# Fitting a minibinder to a Nevskiaceae oxidase-domain protein

This site poses a problem of mixed chemistry. Small and nonpolar side chains on the target's strands lie among arginines, a lysine and glutamines, with a patch of hydrophobic helix residues nearby. A binder has to cover the greasy parts while leaving the polar groups with partners or access to water.

The target is a putative pyridoxamine 5'-phosphate oxidase domain-containing protein from Nevskiaceae: MPDSSSVLIDADTARFLLSGLSIGVAARDAAGRPSIARACGLRLPPDRSSLRVLVVRDQALDLLADVEALGMAAAVFSEVSSHRTLQIKSTQTRVEPADGDDLAALDAQVERFAATLDAIGHAPEFTAALLGQRGQAIAAIVMRPEQVYSQTPGPGAGARLKG

The starting design is a 63-residue minibinder: MRFDLEFEISRVPDFDLTDYVLYLVVARDGDNHFPFIVAAPDDADEDEIEEKAREYFRRLLRR

A model of the two together, with the target as the first chain:
Amino acid sequence: MPDSSSVLIDADTARFLLSGLSIGVAARDAAGRPSIARACGLRLPPDRSSLRVLVVRDQALDLLADVEALGMAAAVFSEVSSHRTLQIKSTQTRVEPADGDDLAALDAQVERFAATLDAIGHAPEFTAALLGQRGQAIAAIVMRPEQVYSQTPGPGAGARLKG
Amino acid sequence: MRFDLEFEISRVPDFDLTDYVLYLVVARDGDNHFPFIVAAPDDADEDEIEEKAREYFRRLLRR
């Protein structure tokens, strides 16, 4: 089989994902109850075979436990200015501690996300509230993408794009 | 941020939950807008989903 897993996140999609988006992650427990947390960072390896979605551990305890138990997650990435939104799903998801490359990617995401909020006029207090996770323990939710959906609000929301 | 929040709500499909649904919510305060996700019971109406979104902002801004 050709390695279509690297094709799921093509170069244009990777550029979008790394452009300073609002990121949310959801998982569920065995009873089907949801857990959700914001992500503060994102790293992709050069071959784009996985996503490392970075969360503040103490703000994501239920989510991390659910991922560790069932290995599934959905990540939702939204551009603040346009509301263009992608959902990426995986049933091959695990939790790792963040490494130094993850922390560098987090700093880059913080800078880009803050710039996108400032560009559309969000008050500095709002931006600071969203970004007040510096200095806290960070976990990586490592997802192997299996499906990509458009979730941009409006007609066509929920359309499967790949996988 | 202004206090007159409006919400645009879209269901996030194909996530295997029991009795719950994920929603993409875009909160708007004039030109300032912000997308995020919430979960709500599957029988929640729009007002209930909006209250989840307002709770998100109250918690975020109090932190």
């Amino acid at each position: 089989m050709p390695d279509s897993s690297s094709v799921l996140i093509d170069a244009d999609t990777a550029r979008f994902l790394l452009s300073g988006l609002s990121i949310g992650v959801a998982a569920r427990d065995a009873a089907g109850r949801p857990s959700i947390a914001r992500a503060c960072g994102l790293r992709l390896p050069p071959d784009r075979s996985s996503l490392r979605v970075l969360v503040v551990r103490d703000q994501a305890l239920d989510l991390l436990a659910d991922v560790e138990a069932l290995g599934m997650a959905a990540a939702v990435f939204s551009e603040v200015s346009s509301h263009r939104t992608l959902q990426i799903k995986s049933t091959q998801t695990r939790v790792e501690p963040a490494d130094g490359d993850d922390l560098a990617a987090l700093d880059a995401q913080v800078e880009r996300f803050a710039a996108t909020l400032d560009a559309i006029g969000h008050a500095p207090e709002f931006t600071a509230a969203l970004l007040g996770q510096r200095g806290q323990a960070i976990a990586a939710i490592v997802m192997r993408p299996e499906q990509v959906y458009s979730q941009t609000p409006g007609p066509g929301a929920g359309a499967r794009l790949k996988g | 941020m202004r206090f007159d929040l409006e919400f645009e709500i879209s269901r996030v499909p194909d996530f295997d939950l029991t009795d719950y649904v994920l929603y993409l919510v875009v909160a708007r305060d004039g030109d300032n807008h912000f997308p995020f996700i919430v979960a709500a019971p599957d029988d929640a109406d729009e007002d209930e989903i909006e209250e989840k979104a307002r709770e998100y902002f109250r918690r975020l801004l109090r932190r």

All structures and binding outcomes here come from computational prediction, and none is an experimental measurement. Each round alters the current lead, initially the starting design, and is judged against it.

## The target's helical patch and the binder's long loop

Round 1 makes N32R, on the binder's third strand, and is predicted to stabilize the complex. Asn32 touches only the target's His122, whereas Arg32 also lies against Gly121. The longer side chain may cover this target loop better, even though the binder's His33 gives up contacts with Val80, Ser81 and Ile120. This design becomes the current lead.

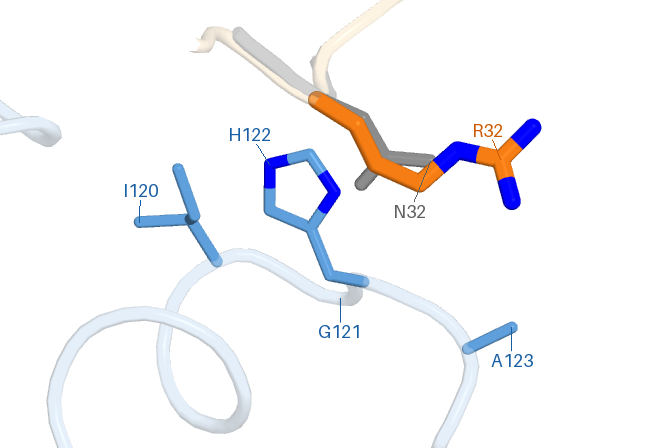
N32R beside target Gly121 and His122, with the old side chain in gray, the new one in orange and target residues in blue. Dashes in these pictures mark polar contacts in a single prediction; a bond that most other predictions lack is treated as absent in the text.

Round 2 combines F15M, V26A and R32N, with a strongly damaging predicted effect. In the binder's long loop between its first two strands, Met15 keeps the phenylalanine's contacts with target Ala26, Ala27, Ala73 and Ala74, and adds Met72 and a backbone hydrogen bond to Arg28. Ala26 on the binder's second strand still meets target His83, while Asn32 loses Gly121. Undoing the earlier gain probably contributes, but the three effects cannot be separated. The lead stays as it is.

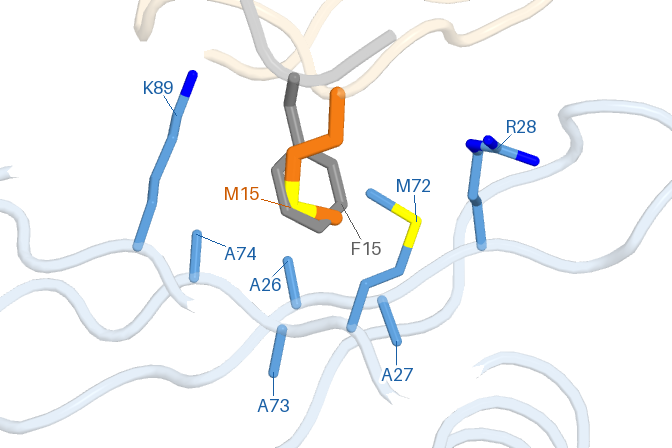
F15M among target Ala26, Ala27, Arg28, Met72, Ala73 and Ala74.

R63D, in round 3, is predicted to be tolerated. The binder's terminal Arg63 hydrogen-bonds to target Gln59, and Asp63 finds no lasting partner. A bond at a chain end may be worth little when water can replace it. With nothing gained, the arginine stays.

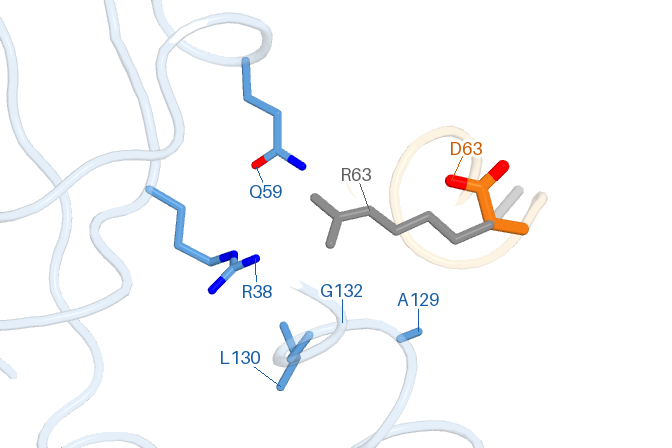
R63D near target Arg38, Gln59, Ala129 and Leu130.

In round 4, the loop changes D16Y and L17I are predicted to destabilize the complex. Asp16 only grazes target Arg28, while Tyr16 bonds to it through the backbone, reaches Ala73, Lys89 and Thr91, and hydrogen-bonds to the Ser90 backbone. However, Ile17 loses the leucine's contact with Pro34, binder Phe15 leaves Ala26 and Ala27, and binder Asp14 loses its backbone bond to Lys89. The new contacts seem to come at the expense of the loop's seating, and the pair is dropped.

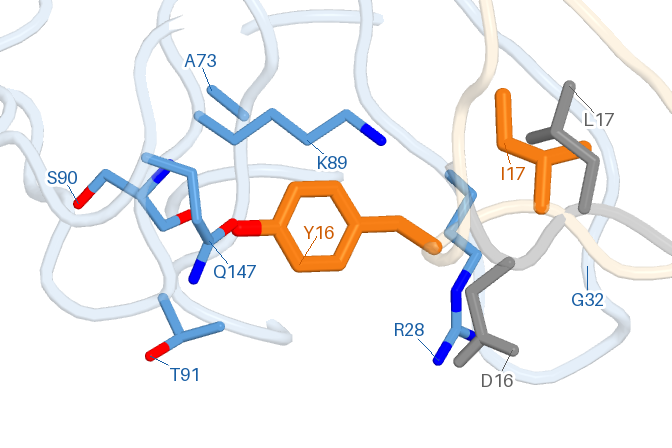
D16Y and L17I with target Arg28, Ala73, Lys89, Ser90 and Thr91.

Round 5 pairs P13G with F34N and is predicted to be damaging. In the loop, Pro13 contacts target Gly158 and makes a backbone hydrogen bond to Lys89, but Gly13 merely brushes Gln151. On the third strand, Phe34 nestles among target Phe113, Leu117, Phe126 and Leu130, a patch that the small, polar Asn34 hardly reaches. A looser loop and lost hydrophobic burial are both plausible causes. Neither change is kept.

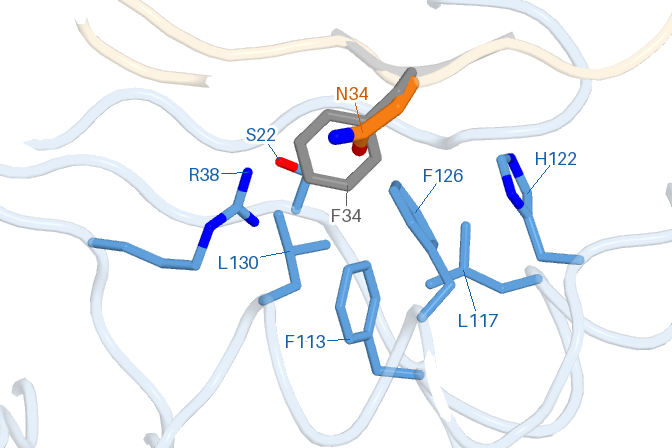
F34N facing target Phe113, Leu117, Phe126 and Leu130.

## The face of the binder's sheet

For round 6, P35N and I37E on the third strand are predicted to destabilize the complex severely. Pro35 rests on target Ser22, Ser78 and Val80, with a backbone hydrogen bond to Ser22, and Asn35 trades all this for a bond to His83. Ile37 covers target Gly24, Ile36 and Val76, of which Glu37 retains only Val76 while forming a salt bridge with Arg38. The new polar pairings apparently cannot repay the lost packing and the cost of shedding water, so the lead is retained.

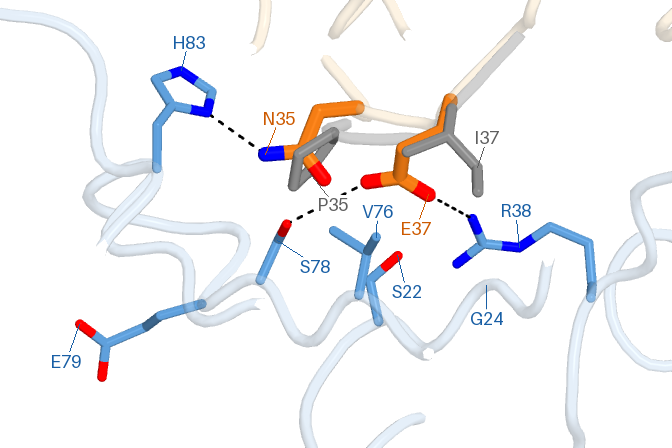
P35N and I37E near target Ser22, Gly24, Arg38, Val76, Ser78 and His83.

Round 7 brings F15L, R32F and I37Y, and the prediction is that they are damaging together. Leu15 keeps the target's alanine cluster. Phe32 leaves Gly121 but adds Val80, Leu117, Ile120 and Phe126. Tyr37 spreads further over the target's strands, hydrogen-bonding to Gln87 and the Val76 backbone. Meanwhile, binder Pro13 loses target Gly158, and binder Leu22 loses Ile36. The bulkier rings may displace their neighbors, but the contacts give no clear explanation. The set is discarded.

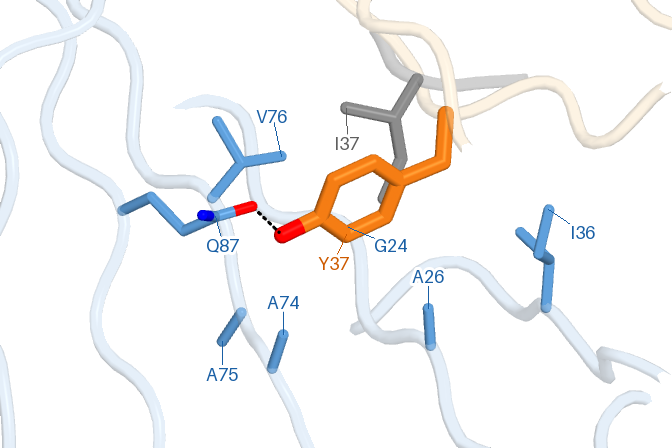
I37Y among target Gly24, Ala26, Ile36, Ala74, Val76 and Gln87.

On its own, L24K is predicted to destabilize the complex in round 8. Leu24, on the second strand, lies against target Thr85 and Pro153. Lys24 hydrogen-bonds to Thr85 and the His83 backbone but lets go of Pro153, and binder Phe34 loses Leu117. Neutral partners probably compensate poorly for a partly buried charge. Leucine remains.

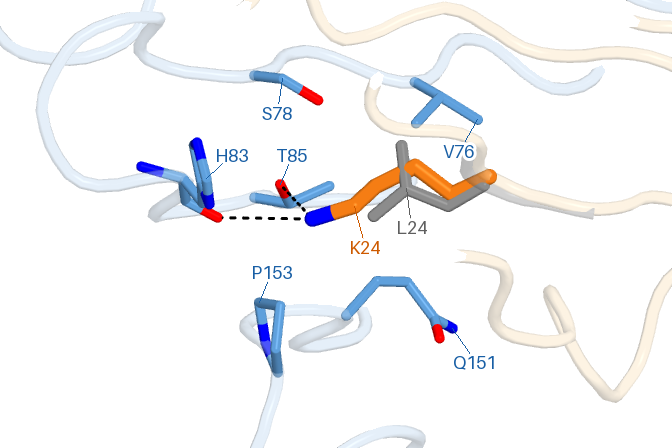
L24K beside target His83, Thr85 and Pro153.

Round 9 introduces Y20E and F57A, which are predicted to be highly damaging. On the second strand, Glu20 still touches target Pro34, though without an aromatic face to lay against it. In the binder's helix, Ala57 loses the phenylalanine's contact with target Phe126. Binder Phe15 also leaves Ala26, and Pro35 loses its backbone bond to Ser22. Removing rings from separate regions may unsettle the whole pose, and both stay in the lead.

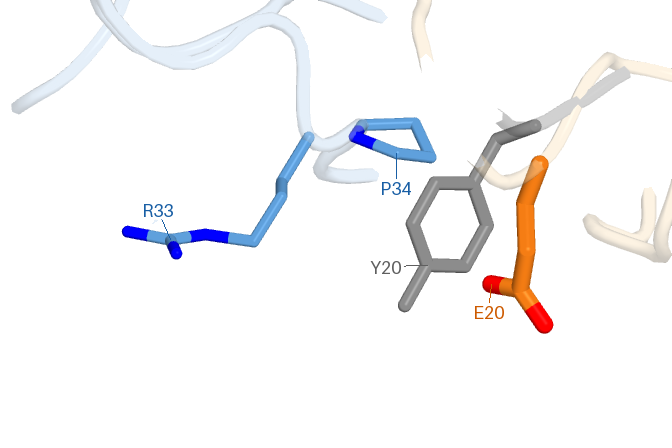
Y20E next to target Arg33 and Pro34.

## Along the loop between the first two strands

Round 10 makes V12I and D14N, a pair predicted to be advantageous. Ile12 keeps the valine's contact with target Gln151 and extends to Val76. Asn14 preserves the backbone bond to Lys89, adds packing on Tyr149, and hydrogen-bonds to the Gly158 backbone. An extra methylene may fill a gap, and an amide can donate a hydrogen bond where a carboxylate cannot. Either could account for the gain, and both enter the current lead.

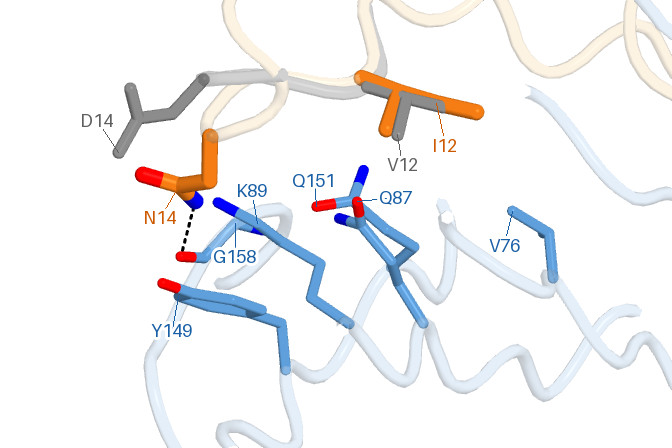
V12I and D14N with target Val76, Lys89, Tyr149, Gln151 and Gly158.

With I12K, round 11 is predicted to destabilize the complex sharply. Lys12 holds neither of the isoleucine's target partners, Val76 and Gln151. Binder Pro13 loses its backbone bond to Gln87, and Phe15 comes away from Ala26 and Ala27. Because this is a lone change, it suggests that a nonpolar residue at position 12 helps seat the loop. Ile12 is kept.

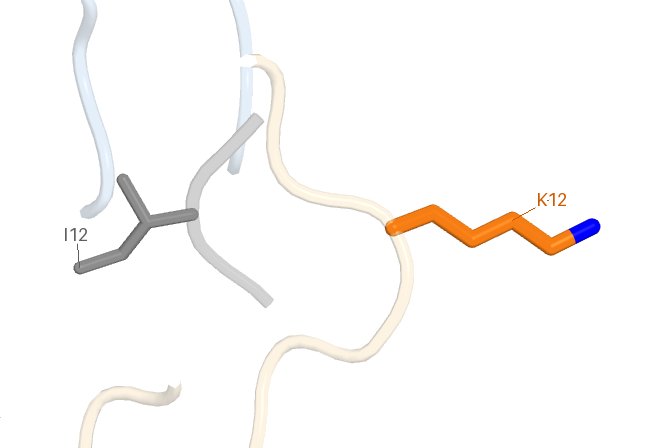
I12K, with the old binder overlaid on the new pose and no target residue near enough to draw.

Round 12 tests S10P, F15W and Y56R, with a damaging predicted result. Pro10, on the first strand, loses the serine's faint contact with target Pro153. Trp15 keeps Ala74 but exchanges Ala26, Ala27 and Ala73 for Met72 and Lys89. In the helix, Arg56 meets target Ile36, where the tyrosine only grazed Arg38. Tryptophan may be too large for the alanine cluster, though proline could also strain the strand. None is carried forward.

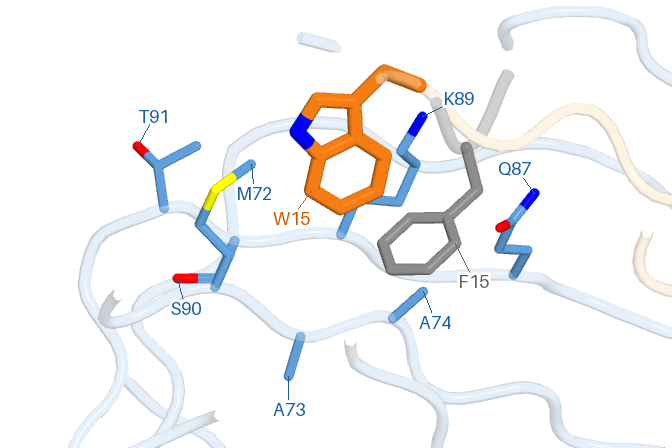
F15W near target Met72, Ala73, Ala74 and Lys89.

In round 13, T18V, V26I and V38M together are predicted to stabilize the complex. Val18 gives up the threonine's hydrogen bond to the target's Ala31 backbone and packs against that residue, preserving the main-chain bond with Gly32. On the strands, Ile26 still contacts target His83, and Met38, like the valine, scarcely reaches Ile36. Elsewhere, binder Pro35, Leu60 and Leu61 gain packing on target Ser22, Arg38 and Phe126, respectively. A slightly snugger overall fit is a reasonable inference, with no single change isolated. All three join the current lead.

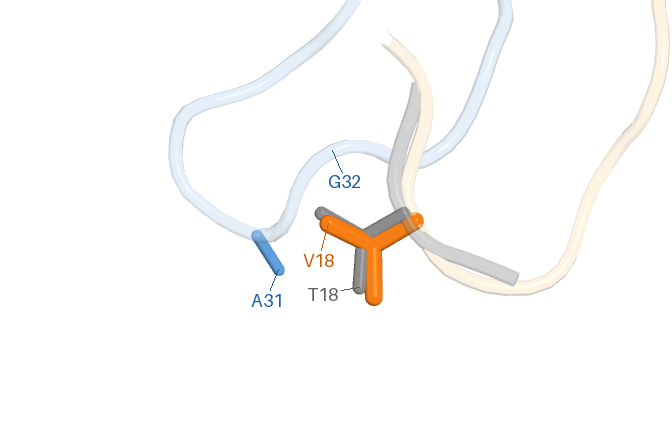
T18V against target Ala31 and Gly32.

## The binder's helix and the flanks of the interface

Round 14 reverses a charge in the helix with R58E, which is predicted to be neutral. Neither side chain makes steady contact with the target, which probably explains the indifference. The lead keeps Arg58.

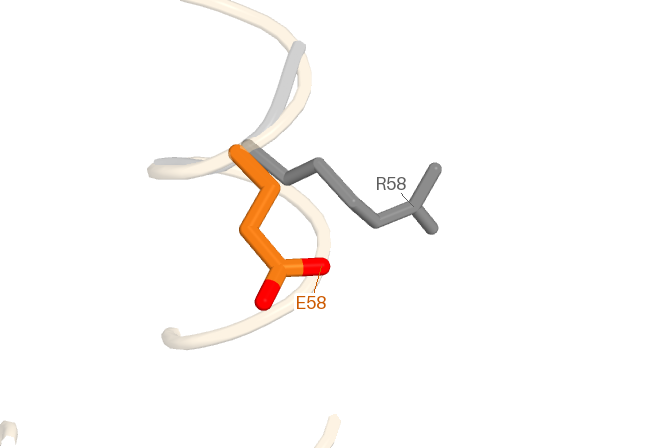
R58E, with no target residue within drawing range.

F3E and D16E are predicted to be tolerated in round 15. Position 3, near the binder's N terminus, has no lasting target partner in either form. Glu16 makes the same backbone bond to target Arg28 as Asp16, an interaction that should depend little on side-chain length. The changes are not adopted.

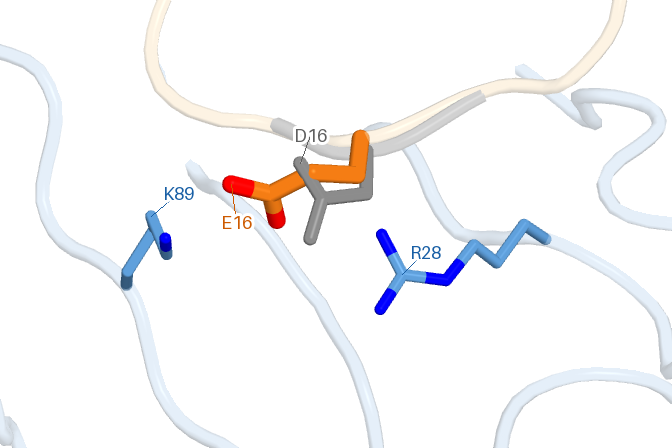
D16E near target Arg28 and Lys89.

Round 16 combines H33S and F34L on the third strand, leaving predicted stability about the same. Ser33 loses the histidine's packing on target His83 but retains the hydrogen bonds to His83 and His122, and adds one to the Val80 backbone. Leu34 holds Phe126 and Leu130 while releasing Arg38, Phe113 and Leu117. Unlike asparagine, leucine may preserve enough hydrophobic cover, although Ser33 could be offsetting a loss. The lead is unchanged.

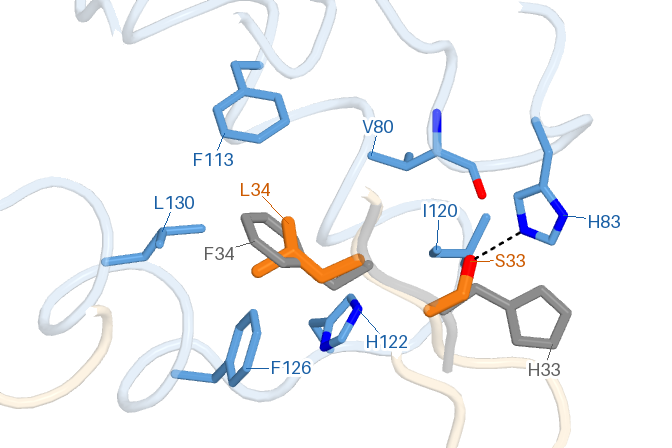
H33S and F34L with target Val80, His83, His122, Phe126 and Leu130.

In round 17, the helix change L60I is predicted to be tolerated. Both isomers lie against target Arg38, and binder Phe34 loses Leu117 without evident cost. Similar size and polarity likely make the two interchangeable here. Leu60 stays.

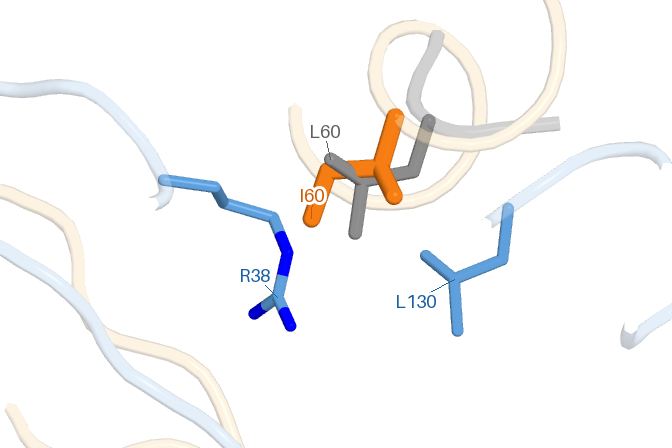
L60I beside target Arg38 and Leu130.

## What this target asks of a binder

The best design is the lead from round 13, carrying V12I, D14N, T18V, V26I, N32R and V38M. It is predicted to form a far more stable complex than the starting design, with a confidently modelled interface.

Its sequence is: MRFDLEFEISRIPNFDLVDYVLYLVIARDGDRHFPFIMAAPDDADEDEIEEKAREYFRRLLRR

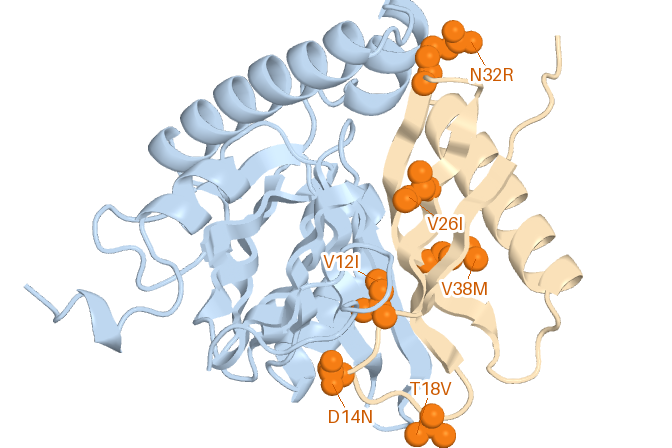
The whole final complex, with the target in pale blue, the binder in pale orange and side chains that differ from the start as orange spheres.

The predictions favor a long loop seated by nonpolar side chains: Ile12 against target Val76, Phe15 on the alanine cluster, and Leu17 and Val18 along the stretch from Arg28 to Pro34. Backbone hydrogen bonds run beside them, and a neutral amide at position 14 reaches target Gly158.

On the binder's sheet, they favor Tyr20 over target Pro34 and compact nonpolar residues at 22, 24, 26, 35 and 37. Arginine suits position 32, beside target Gly121 and His122. The target's helical patch around Phe126 is covered by phenylalanine or possibly leucine at 34, together with the binder's Phe57 and Leu61. Positions 3, 58 and 63 accept acidic residues with little predicted effect.

The clearest things to avoid are lysines at 12 and 24, each predicted to be damaging alone. Evidence from combined changes also argues against polar replacements at 34, 35 and 37, removing the rings at 20 and 57, and larger aromatics at 15, 16 and 37. In these models, added hydrogen bonds or salt bridges do not rescue a design that gives up its close nonpolar fit.